Side-chain swaps in a nanobody against an Enterococcus faecalis deacetylase

The binder, a 115-residue nanobody, covered a surface of the Enterococcus faecalis NAD-dependent protein deacetylase formed by two helical stretches and a neighbouring loop. This surface mixed glutamates with nonpolar and aromatic side chains. All structures and outcomes described here were computed from models of the interface, and none was measured.

Target sequence: MQDITQAEAIHWLATQQKITFLTGAGISTASGVPDYRSLKGVYQGIQQPEYLLSRTCLKTEPEKFYQFVKTLYHPDAQPNIIHQKMAQLEQMKRGKIVSQNIDGLHRKAGSQEVVDFHGNLYECYCQTCGATVPWQDYLLSDRHADCHGQIRPAITLYEEGLSEEAIEKAIQAVASADLIVIVGTSFQVHPFCDLIHYKQPTATILAINQTPLFLQQPYYFLEAKAETIFAELTIKE

Starting binder sequence: QLQLVESGGGLVQAGGSMRLSCAASRNVRIFIVGWHRQAPGKQRELVAKIEFEDTDYADSVKGRFTISRDNTKNTVYLQMNSLKVEDTAVYYCAAGLPGSRREYWGQGTQVTVSS

Predicted structure:
């Protein structure tokens, strides 16, 4: 691990042409979306959120699952400066985004090619017939009007595997990068944290976080709130 | 969407060597690939696994078997040395993407070790 200055990190973000961002829940807290893995997100009297977001809960206690998963929706939340600057870099063909987040805020900021590594709450489907269902309809009923099947969000539940498409797109994004930027995550959850194994040998890793990461390879570390860094970033057309 | 084809099995005397091949229909580098075996009347067991550059082996074959990968040929190998009669089994190649529950399997190749 090697410390980097804010000025150097901003210079890299402003000049690098092949950046892949690996983002976690910490980039969305400024938008009012809680990190549900933090103590503040779970102390609202909900015990074992891992069970409530599990395939077992969906199958055996579908009303309990439905009541909990609806609390994760924040349709009025707005992207913050982190999402906006990453979307700007993506539009310039300089940035790719692979996100652990299910909050849809990268897409709401205008990013069109985000890899939703764990899926997206705002994409729903019927488990019986496979039809896409608008998330607004899901918030009114977990039953598909056409076939009476159970509707669910397209997120990876505990006990489920990740989408093969998401995994392959994430690997391709990492493999194409000259600079990998890890933002708003402790980077401890497999297989998301394993993605750096697919980087080119010459690619640089930059972590922007309030605490160091546990990586078994060299990386540059900037101890900062990501909002501060991206607010200072000027992106020229 | 991944097809796996094993080859290289056959008859071999105890103490001998044999190399199995698992040809993948596409980019094998991104997959976790394992060799499994099933002896008559026994449960299928993982023998060797490779993910990126990391390898892992069952205790019963450690030091005798080596898994390797040739990404240019999309092929994973199992080199089996110092073969024992108890290594007699159908050997299967299996693969999956990291974090996926989808598993792809070959049809298997018979390895018979005679005393």
């Amino acid at each position: 691990m090697q410390d980097i200055t804010q000025a150097e990190a901003i210079h890299w973000l402003a000049t690098q042409q092949k950046i892949t961002f690996l983002t976690g829940a910490g980039i969305s807290t400024a938008s009012g979306v809680p990190d549900y893995r933090s103590l503040k997100g779970v102390y609202q009297g909900i015990q074992q959120p891992e069970y409530l977001l599990s395939r077992t809960c969906l199958k055996t206690e579908p009303e309990k699952f439905y009541q909990f998963v609806k609390t994760l929706y924040h349709p009025d939340a707005q992207p913050n400066i982190i999402h906006q600057k990453m979307a700007q870099l993506e539009q310039m063909k300089r940035g790719k985004i692979v996100s652990q987040n299910i909050d849809g805020l990268h897409r709401k900021a205008g990013s069109q090619e985000v890899v939703d590594f764990h899926g997206n709450l705002y994409e729903c489907y019927c488990q019986t017939c496979g039809a896409t269902v608008p998330w607004q309809d899901y918030l009114l009923s977990d039953r598909h009007a056409d076939c009476h099947g159970q509707i669910r969000p397209a997120i990876t539940l505990y006990e489920e595997g990740l989408s093969e498409e998401a995994i392959e797109k994430a690997i391709q994004a990492v493999a194409s990068a000259d600079l990998i930027v890890i933002v708003g995550t402790s980077f401890q959850v497999h297989p998301f944290c394993d993605l750096i194994h697919y980087k080119q040998p010459t690619a640089t890793i930059l972590a922007i976080n309030q605490t160091p990461l546990f990586l078994q390879q060299p990386y540059y570390f900037l101890e900062a709130k990501a909002e501060t860094i991206f607010a200072e970033l000027t992106i020229k057309e | 969407q991944l097809q796996l084809v094993e080859s290289g099995g056959g008859l071999v005397q105890a103490g001998g060597s044999m190399r199995l091949s698992c040809a993948a229909s596409r980019n094998v580098r991104i997959f976790i690939v394992g060799w499994h075996r099933q002896a008559p009347g026994k449960q299928r067991e993982l023998v060797a696994k490779i993910e990126f550059e990391d390898t892992d082996y069952a205790d019963s074959v450690k030091g005798r078997f080596t898994i390797s990968r040739d990404n240019t040929k999309n092929t994973v190998y199992l080199q089996m040395n110092s073969l024992k009669v108890e290594d007699t089994a159908v050997y299967y190649c299996a693969a999956g993407l990291p974090g996926s529950r989808r598993e792809y399997w070959g049809q298997g190749t018979q390895v018979t070790v005679s005393s």

Residues were numbered sequentially along each chain, without an antibody numbering scheme. In the starting binder's CDR1, Arg26 formed a salt bridge with target Glu168, and Ile30 lay against target Glu168 and Ile171. Phe52 in CDR2 met target His197. In CDR3, Leu97, Arg102 and Tyr104 gathered around target Glu164, while Gly99 and Arg101 engaged the target loop from Glu159 to Leu162. Each variant was made from, and compared with, the best design so far, called the reference.

The paired swaps p.Ile32Asp in CDR1 and p.Glu53Gly in CDR2 were predicted to be about neutral for binding. Neither position made steady contact with the target before or after. Elsewhere, binder Phe52 gained contact with target Asp194, binder Tyr104 lost its packing against target Glu164, and binder Arg101 approached the like-charged target Arg55. These changes may have offset one another, and the reference was kept.

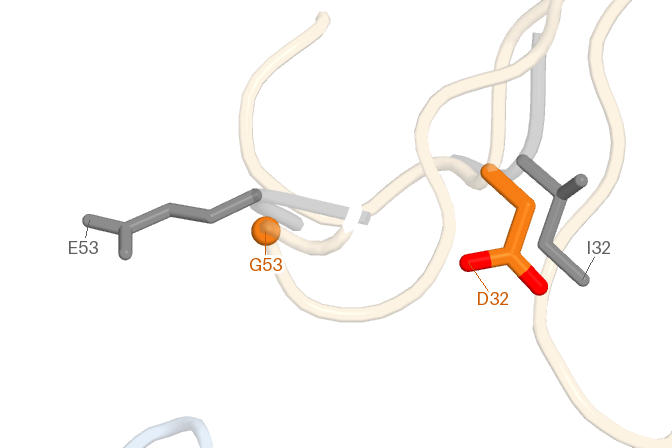
The swaps p.Ile32Asp and p.Glu53Gly are shown with old side chains in gray and new ones in orange, with no target residue (blue in close-ups) near enough to be drawn. Dashes in these pictures mark polar contacts in a single prediction; the text follows the consensus of the predictions, so the two can differ.

Within CDR3, p.Arg101Leu increased the predicted affinity. The arginine had lain along target Glu159, Glu160 and Gly161 and formed a hydrogen bond to the Glu159 backbone. Leucine kept only the packing against Glu160 and Gly161. Despite its acidity, this loop therefore seemed better served by a compact nonpolar side chain, perhaps because leucine costs less to desolvate and immobilize than arginine. This variant became the reference.

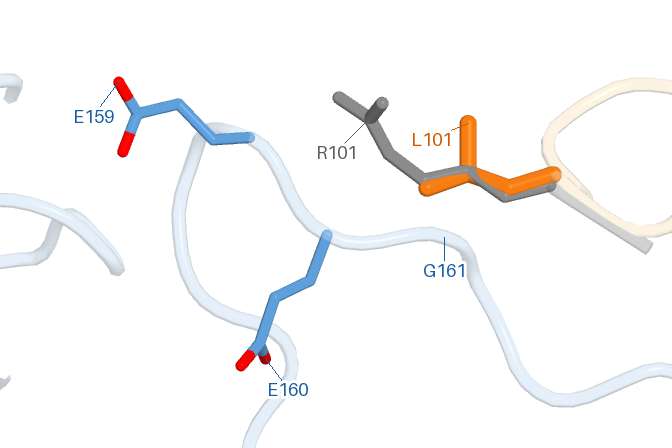
The p.Arg101Leu swap is shown beside target Glu159, Glu160 and Gly161.

The CDR1 swap p.Ile30Tyr tended to leave modelled binding alone. Isoleucine had touched target Glu168 and Ile171, whereas tyrosine touched Ile171 and Tyr198. Binder Asp54 also gained a hydrogen bond to target His197, and binder Pro98 settled against target Ile167. The rearranged contacts brought no clear advantage, and the swap was not retained.

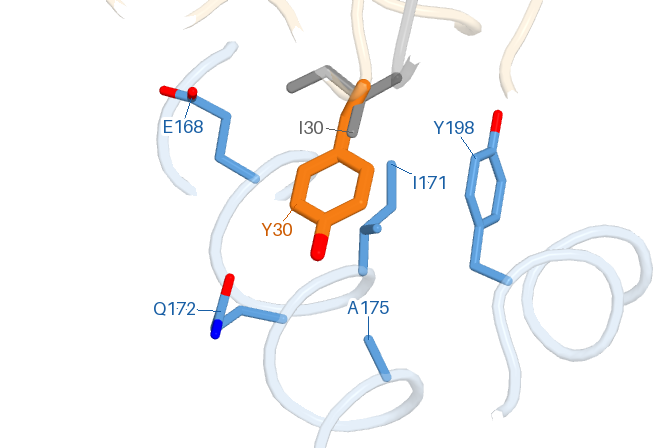
The p.Ile30Tyr swap is shown with target Glu168, Ile171, Gln172, Ala175 and Tyr198.

With p.Arg29Tyr in CDR1 and p.Leu101His in CDR3, computed binding deteriorated sharply. Binder Arg29 had grazed target His197 and Tyr198, and tyrosine found no steady partner. His101 still rested on target Glu160 and Gly161 and added a hydrogen bond to the Gly161 backbone, while binder Ile30 lost target Glu168. A polar ring may have suited the loop less well than leucine, but the two swaps were not separated. Both were discarded.

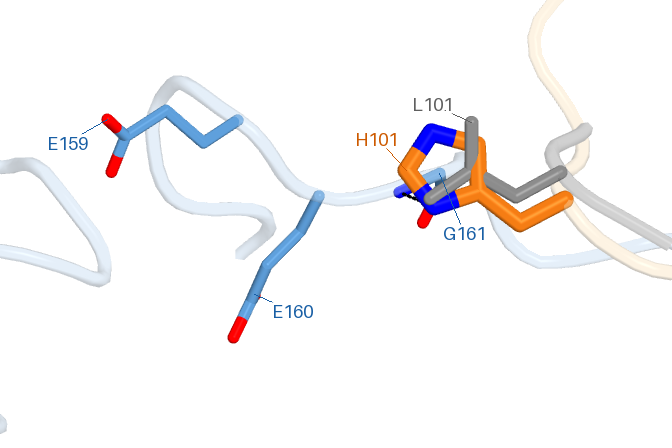
The p.Leu101His swap is shown beside target Glu159, Glu160 and Gly161.

For the variant carrying p.Arg29Trp in CDR1 and p.Pro98Phe in CDR3, predicted affinity increased relative to the reference. Both original residues had made only glancing contact. Trp29 now lay against target Ile171 and Tyr198, and Phe98 reached into a largely hydrophobic pocket lined by target Phe117, Ile167, Ile171, Pro191, Asp194, Leu195 and Tyr198. Binder Phe52 also gained target Asp194. Burial of nonpolar surface plausibly explained the gain, although this variant alone could not apportion it. The pair was carried forward in the new reference.

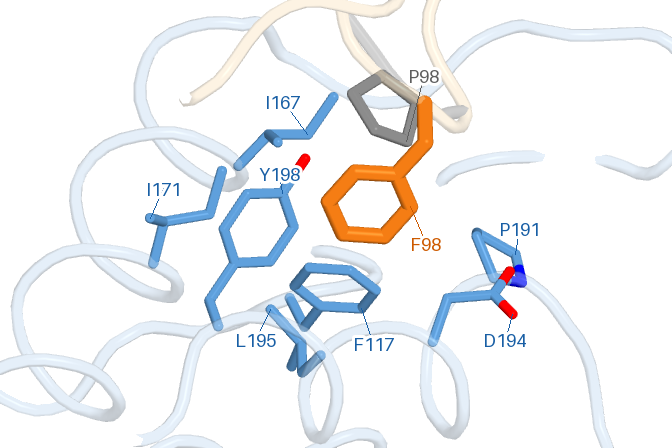
The p.Pro98Phe swap is shown among target Phe117, Ile167, Ile171, Pro191, Asp194, Leu195 and Tyr198.

In silico, p.Ser100His in CDR3 lowered affinity greatly. Serine had only brushed target Gly161, Leu162, Glu164 and Ile167. Histidine formed a hydrogen bond to the Leu162 backbone and pressed against Glu164, which also gained a salt bridge from binder Arg26. However, binder Trp29 lost target Ile171 and Tyr198, and binder Phe52 lost target Asp194. The larger residue apparently gained polar contacts at the expense of packing elsewhere, and serine was kept.

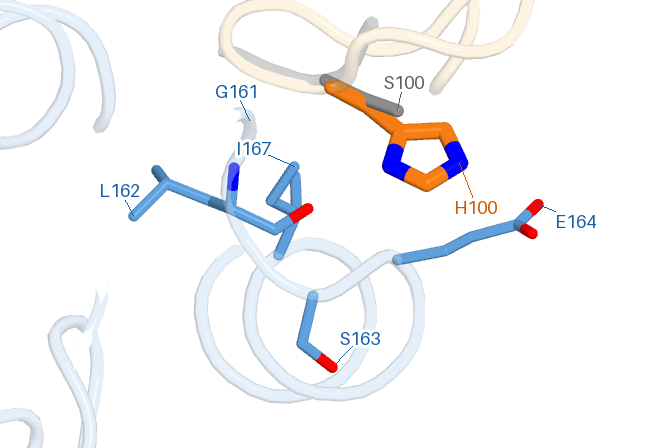
The p.Ser100His swap is shown with target Gly161, Leu162, Ser163, Glu164 and Ile167.

Together, p.Ile30Phe in CDR1 and p.Gly99Ile in CDR3 were computed to be unfavorable for binding. In the reference, the backbone of binder Ile30 had hydrogen-bonded to target Tyr198, and that of Gly99 to the backbone of target Leu162. Both bonds disappeared and the binder shifted. Phe30 met target Ile171, Ala175 and Tyr198, while Ile99 met target Ile167, Ile171, Asp194 and Tyr198. Binder Glu51 gained a hydrogen bond to target His197, but binder Trp29 lost its packing. A branched side chain at position 99 may have prevented close approach to the loop, though neither swap was isolated. The reference stood.

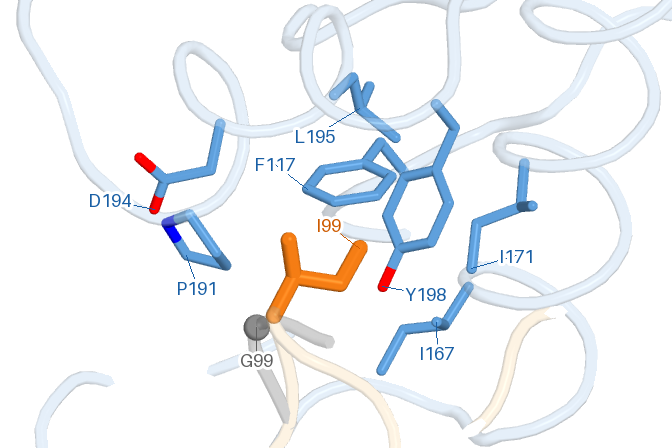
The p.Gly99Ile swap is shown with the old binder laid onto the new pose, near target residues including Ile167, Ile171, Asp194 and Tyr198.

Introducing p.Glu51Lys in CDR2 and p.Gly96Lys in CDR3 slightly increased the binder's predicted affinity. Neither position touched the target steadily in either form, so contacts did not explain the result. Added positive charge might have complemented the acidic surface from a distance. Both lysines entered the reference.

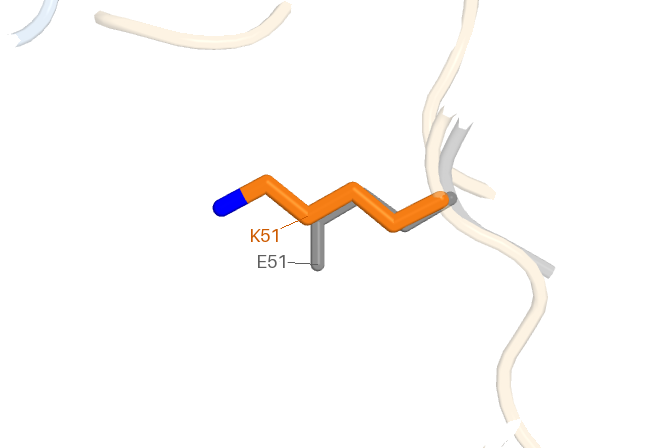
The p.Glu51Lys swap is shown with no target residue near enough to be drawn.

The CDR3 swap p.Phe98Trp worsened modelled binding severely. Tryptophan formed a hydrogen bond to target Asp194, but of the pocket that phenylalanine had occupied it touched only Pro191 and Asp194. Target Tyr198 also lost its packing with binder Trp29 and its hydrogen bond with the binder Ile30 backbone. The indole was probably too large to sit as the phenyl ring had, and Phe98 was retained.

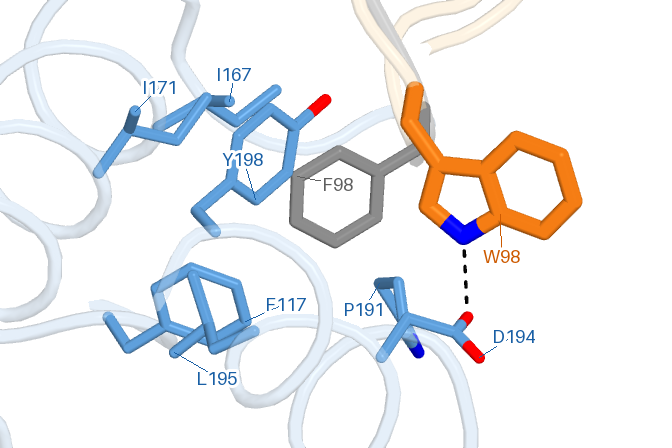
The p.Phe98Trp swap is shown among target Phe117, Ile167, Ile171, Pro191, Asp194, Leu195 and Tyr198.

With p.Ile32Asp in CDR1 and p.Asp54Glu in CDR2, predicted binding deteriorated versus the reference. Neither site had a steady target partner before or after, yet binder Phe52, Phe98 and Arg102 lost contact with target Asp194, Phe117 and Glu164, respectively. The cause appeared indirect, possibly altered loop shape or extra negative charge near an acidic surface. Neither swap was kept.

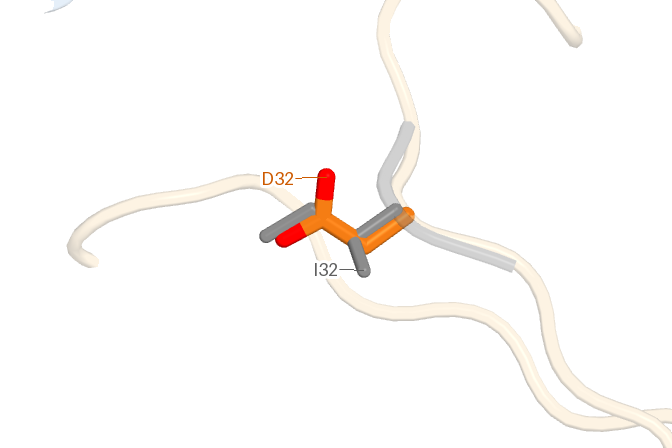
The p.Ile32Asp swap is shown with no target residue close enough to appear.

For the CDR1 reversion p.Trp29Arg, computed affinity roughly matched the reference. Arginine kept contact with target Tyr198 but not Ile171, and binder Phe98 lost target Phe117. Tryptophan thus seemed dispensable, which pointed to Phe98 as the main source of their earlier joint gain. The reference remained unchanged, with Trp29.

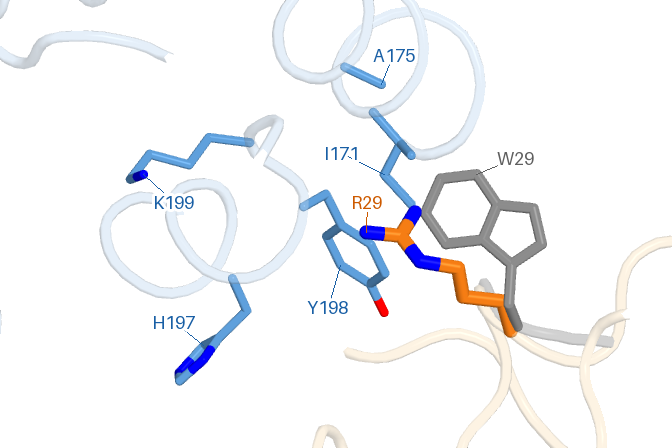
The p.Trp29Arg swap is shown with target Ile171, Ala175, His197, Tyr198 and Lys199.

In silico, combining p.Trp29Arg with p.Leu101Gly lowered affinity greatly. Binder Arg29 only skimmed target His197, Tyr198 and Lys199. Gly101 scarcely reached target Gly161, whereas leucine had covered both Glu160 and Gly161. Binder Ile30 and Phe98 also lost target Glu168 and Phe117, respectively. Because p.Trp29Arg alone had been about neutral, removal of the leucine side chain was the likely cause. The variant was set aside.

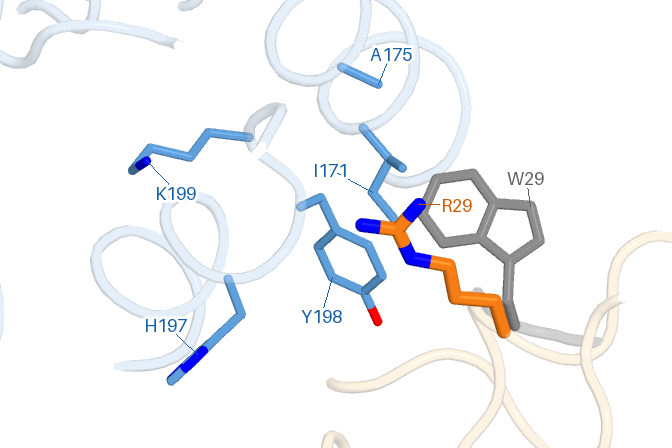
The p.Trp29Arg swap is shown near target Ile171, Ala175, His197, Tyr198 and Lys199.

The predicted effect of p.Phe52Lys in CDR2 was unfavorable. Phenylalanine had spanned target Asp194, His197 and Tyr198, whereas lysine kept only Tyr198 and formed a hydrogen bond to the target Lys199 backbone. Binder Ser100 gained target Glu164, but binder Leu101 lost target Glu160, and target Tyr198 lost its packing with binder Trp29 and its bond to the Ile30 backbone. A flat ring probably covered this helical surface better than a flexible charged chain, and Phe52 stayed.

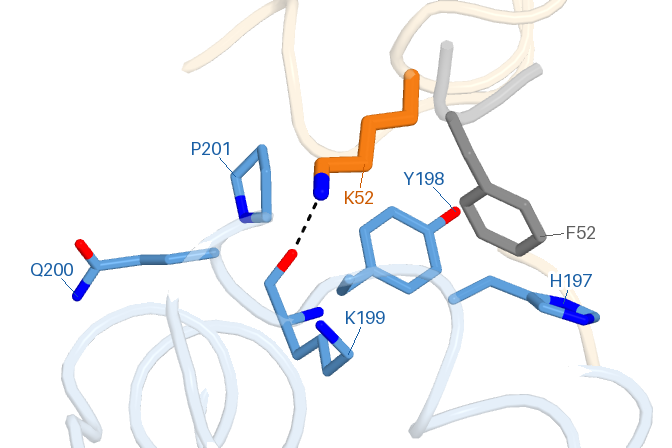
The p.Phe52Lys swap is shown with the old binder laid onto the new pose, beside target His197, Tyr198, Lys199, Gln200 and Pro201.

Within the binder, p.Ile30Tyr together with p.Leu101Arg decreased predicted affinity sharply. Ile30 had contacted target Glu168, Ile171 and Tyr198, and Leu101 target Glu160 and Gly161. The variant could not be placed reliably on the target, so no new contacts could be interpreted. The direction agreed with the earlier preference for leucine over arginine, but the size of the drop remained unexplained. The reference was kept.

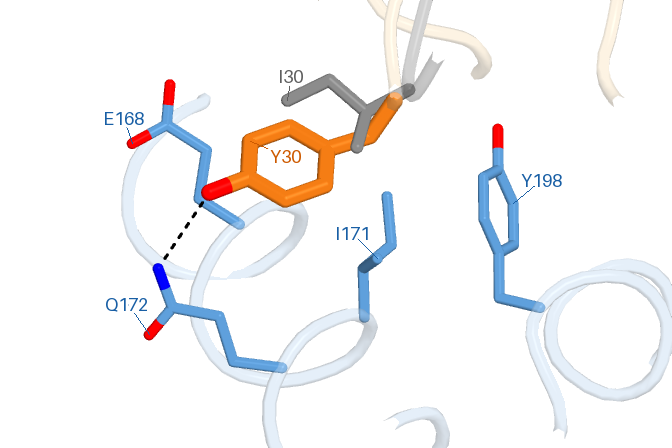
The p.Ile30Tyr swap is shown with target Glu168, Ile171, Gln172 and Tyr198.

The CDR3 pair p.Leu97His and p.Tyr104Leu worsened modelled binding greatly. His97 preserved leucine's contacts with target Glu164, Ile167 and Glu168 and added a hydrogen bond to Glu168. Leu104 lost both the packing and the hydrogen bond that tyrosine had made with Glu164, while binder Arg102 exchanged packing for a salt bridge with that glutamate. Loss of the tyrosine, partial burial of a polar histidine, or both could have been responsible. Neither swap was carried forward.

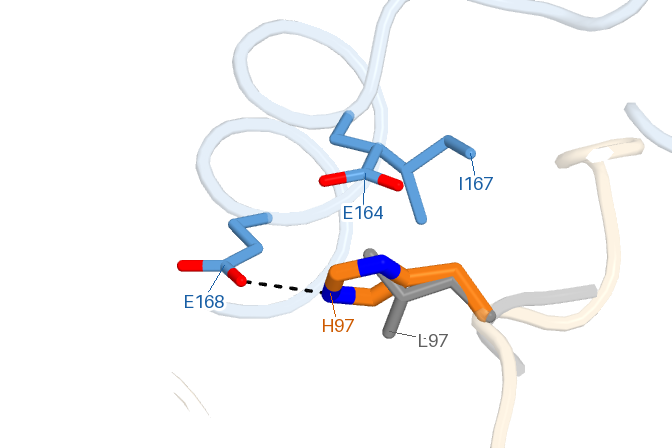
The p.Leu97His swap is shown against target Glu164, Ile167 and Glu168.

With p.Ile30Tyr and p.Tyr104His, computed binding fell far below that of the reference. Binder Tyr30 reproduced isoleucine's contacts. His104 kept the hydrogen bond to target Glu164 but no longer rested against it, and binder Phe52 and Phe98 lost target Asp194 and Phe117, respectively. Since p.Ile30Tyr had been about neutral in an earlier background, position 104 was the likelier cause, suggesting that a hydrogen bond alone could not replace tyrosine. The variant was dropped.

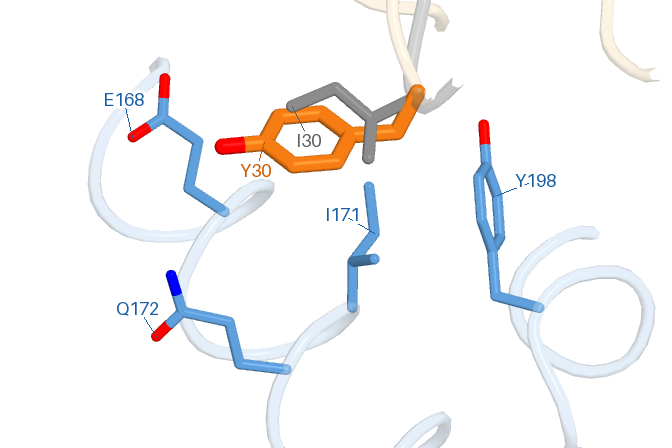
The p.Ile30Tyr swap is shown beside target Glu168, Ile171, Gln172 and Tyr198.

For the variant with p.Trp29Arg and p.Leu101Thr, predicted affinity decreased relative to the reference. As in the single reversion, binder Arg29 kept only target Tyr198, and binder Phe98 lost target Phe117. Thr101 lost target Glu160 and only grazed Gly161. Threonine was probably too short to cover the loop as leucine had, although the penalty was smaller than in the glycine variant. The swaps were not adopted.

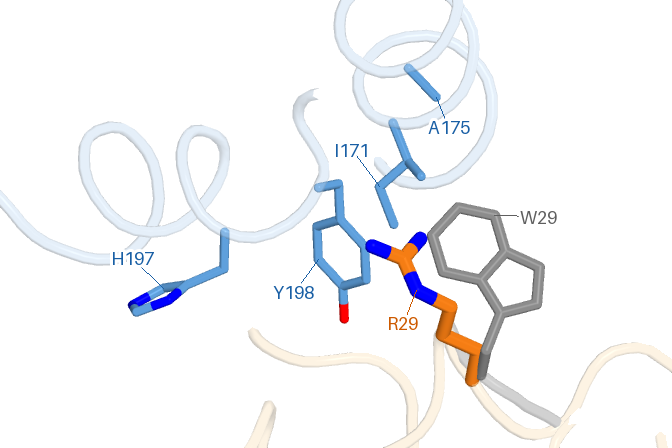
The p.Trp29Arg swap is shown with target Ile171, Ala175, His197 and Tyr198.

The best design overall carried p.Arg29Trp, p.Glu51Lys, p.Gly96Lys, p.Pro98Phe and p.Arg101Leu. Its predicted binding was far better than that of the starting design, and its interface was modelled with confidence.

Final binder sequence: QLQLVESGGGLVQAGGSMRLSCAASRNVWIFIVGWHRQAPGKQRELVAKIKFEDTDYADSVKGRFTISRDNTKNTVYLQMNSLKVEDTAVYYCAAKLFGSLREYWGQGTQVTVSS

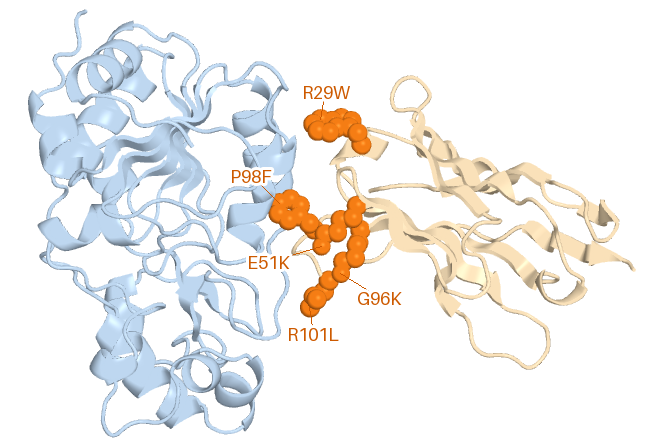
The whole final complex is shown with the target in pale blue, the binder in pale orange and the side chains that differ from the start as orange spheres.

Overall, the predictions favored well-fitted nonpolar and aromatic side chains, despite the target's many glutamates. CDR3 carried much of the interface, with phenylalanine at binder position 98 in the hydrophobic pocket, leucine at 101 against target Glu160 and Gly161, and tyrosine at 104 on target Glu164. Small residues were preferred at binder positions 99 and 100, and leucine at 97, although the evidence for 97, 99 and 104 came only from paired swaps. Outside CDR3, the models favored phenylalanine at 52 against target His197 and Tyr198, and retained the salt bridge from binder Arg26 to target Glu168. Binder positions 29 and 30 tolerated some variation, and the lysine pair at 51 and 96 helped slightly. The predictions argued against tryptophan at 98, short or polar residues at 101, and new hydrogen bonds gained at the cost of existing packing.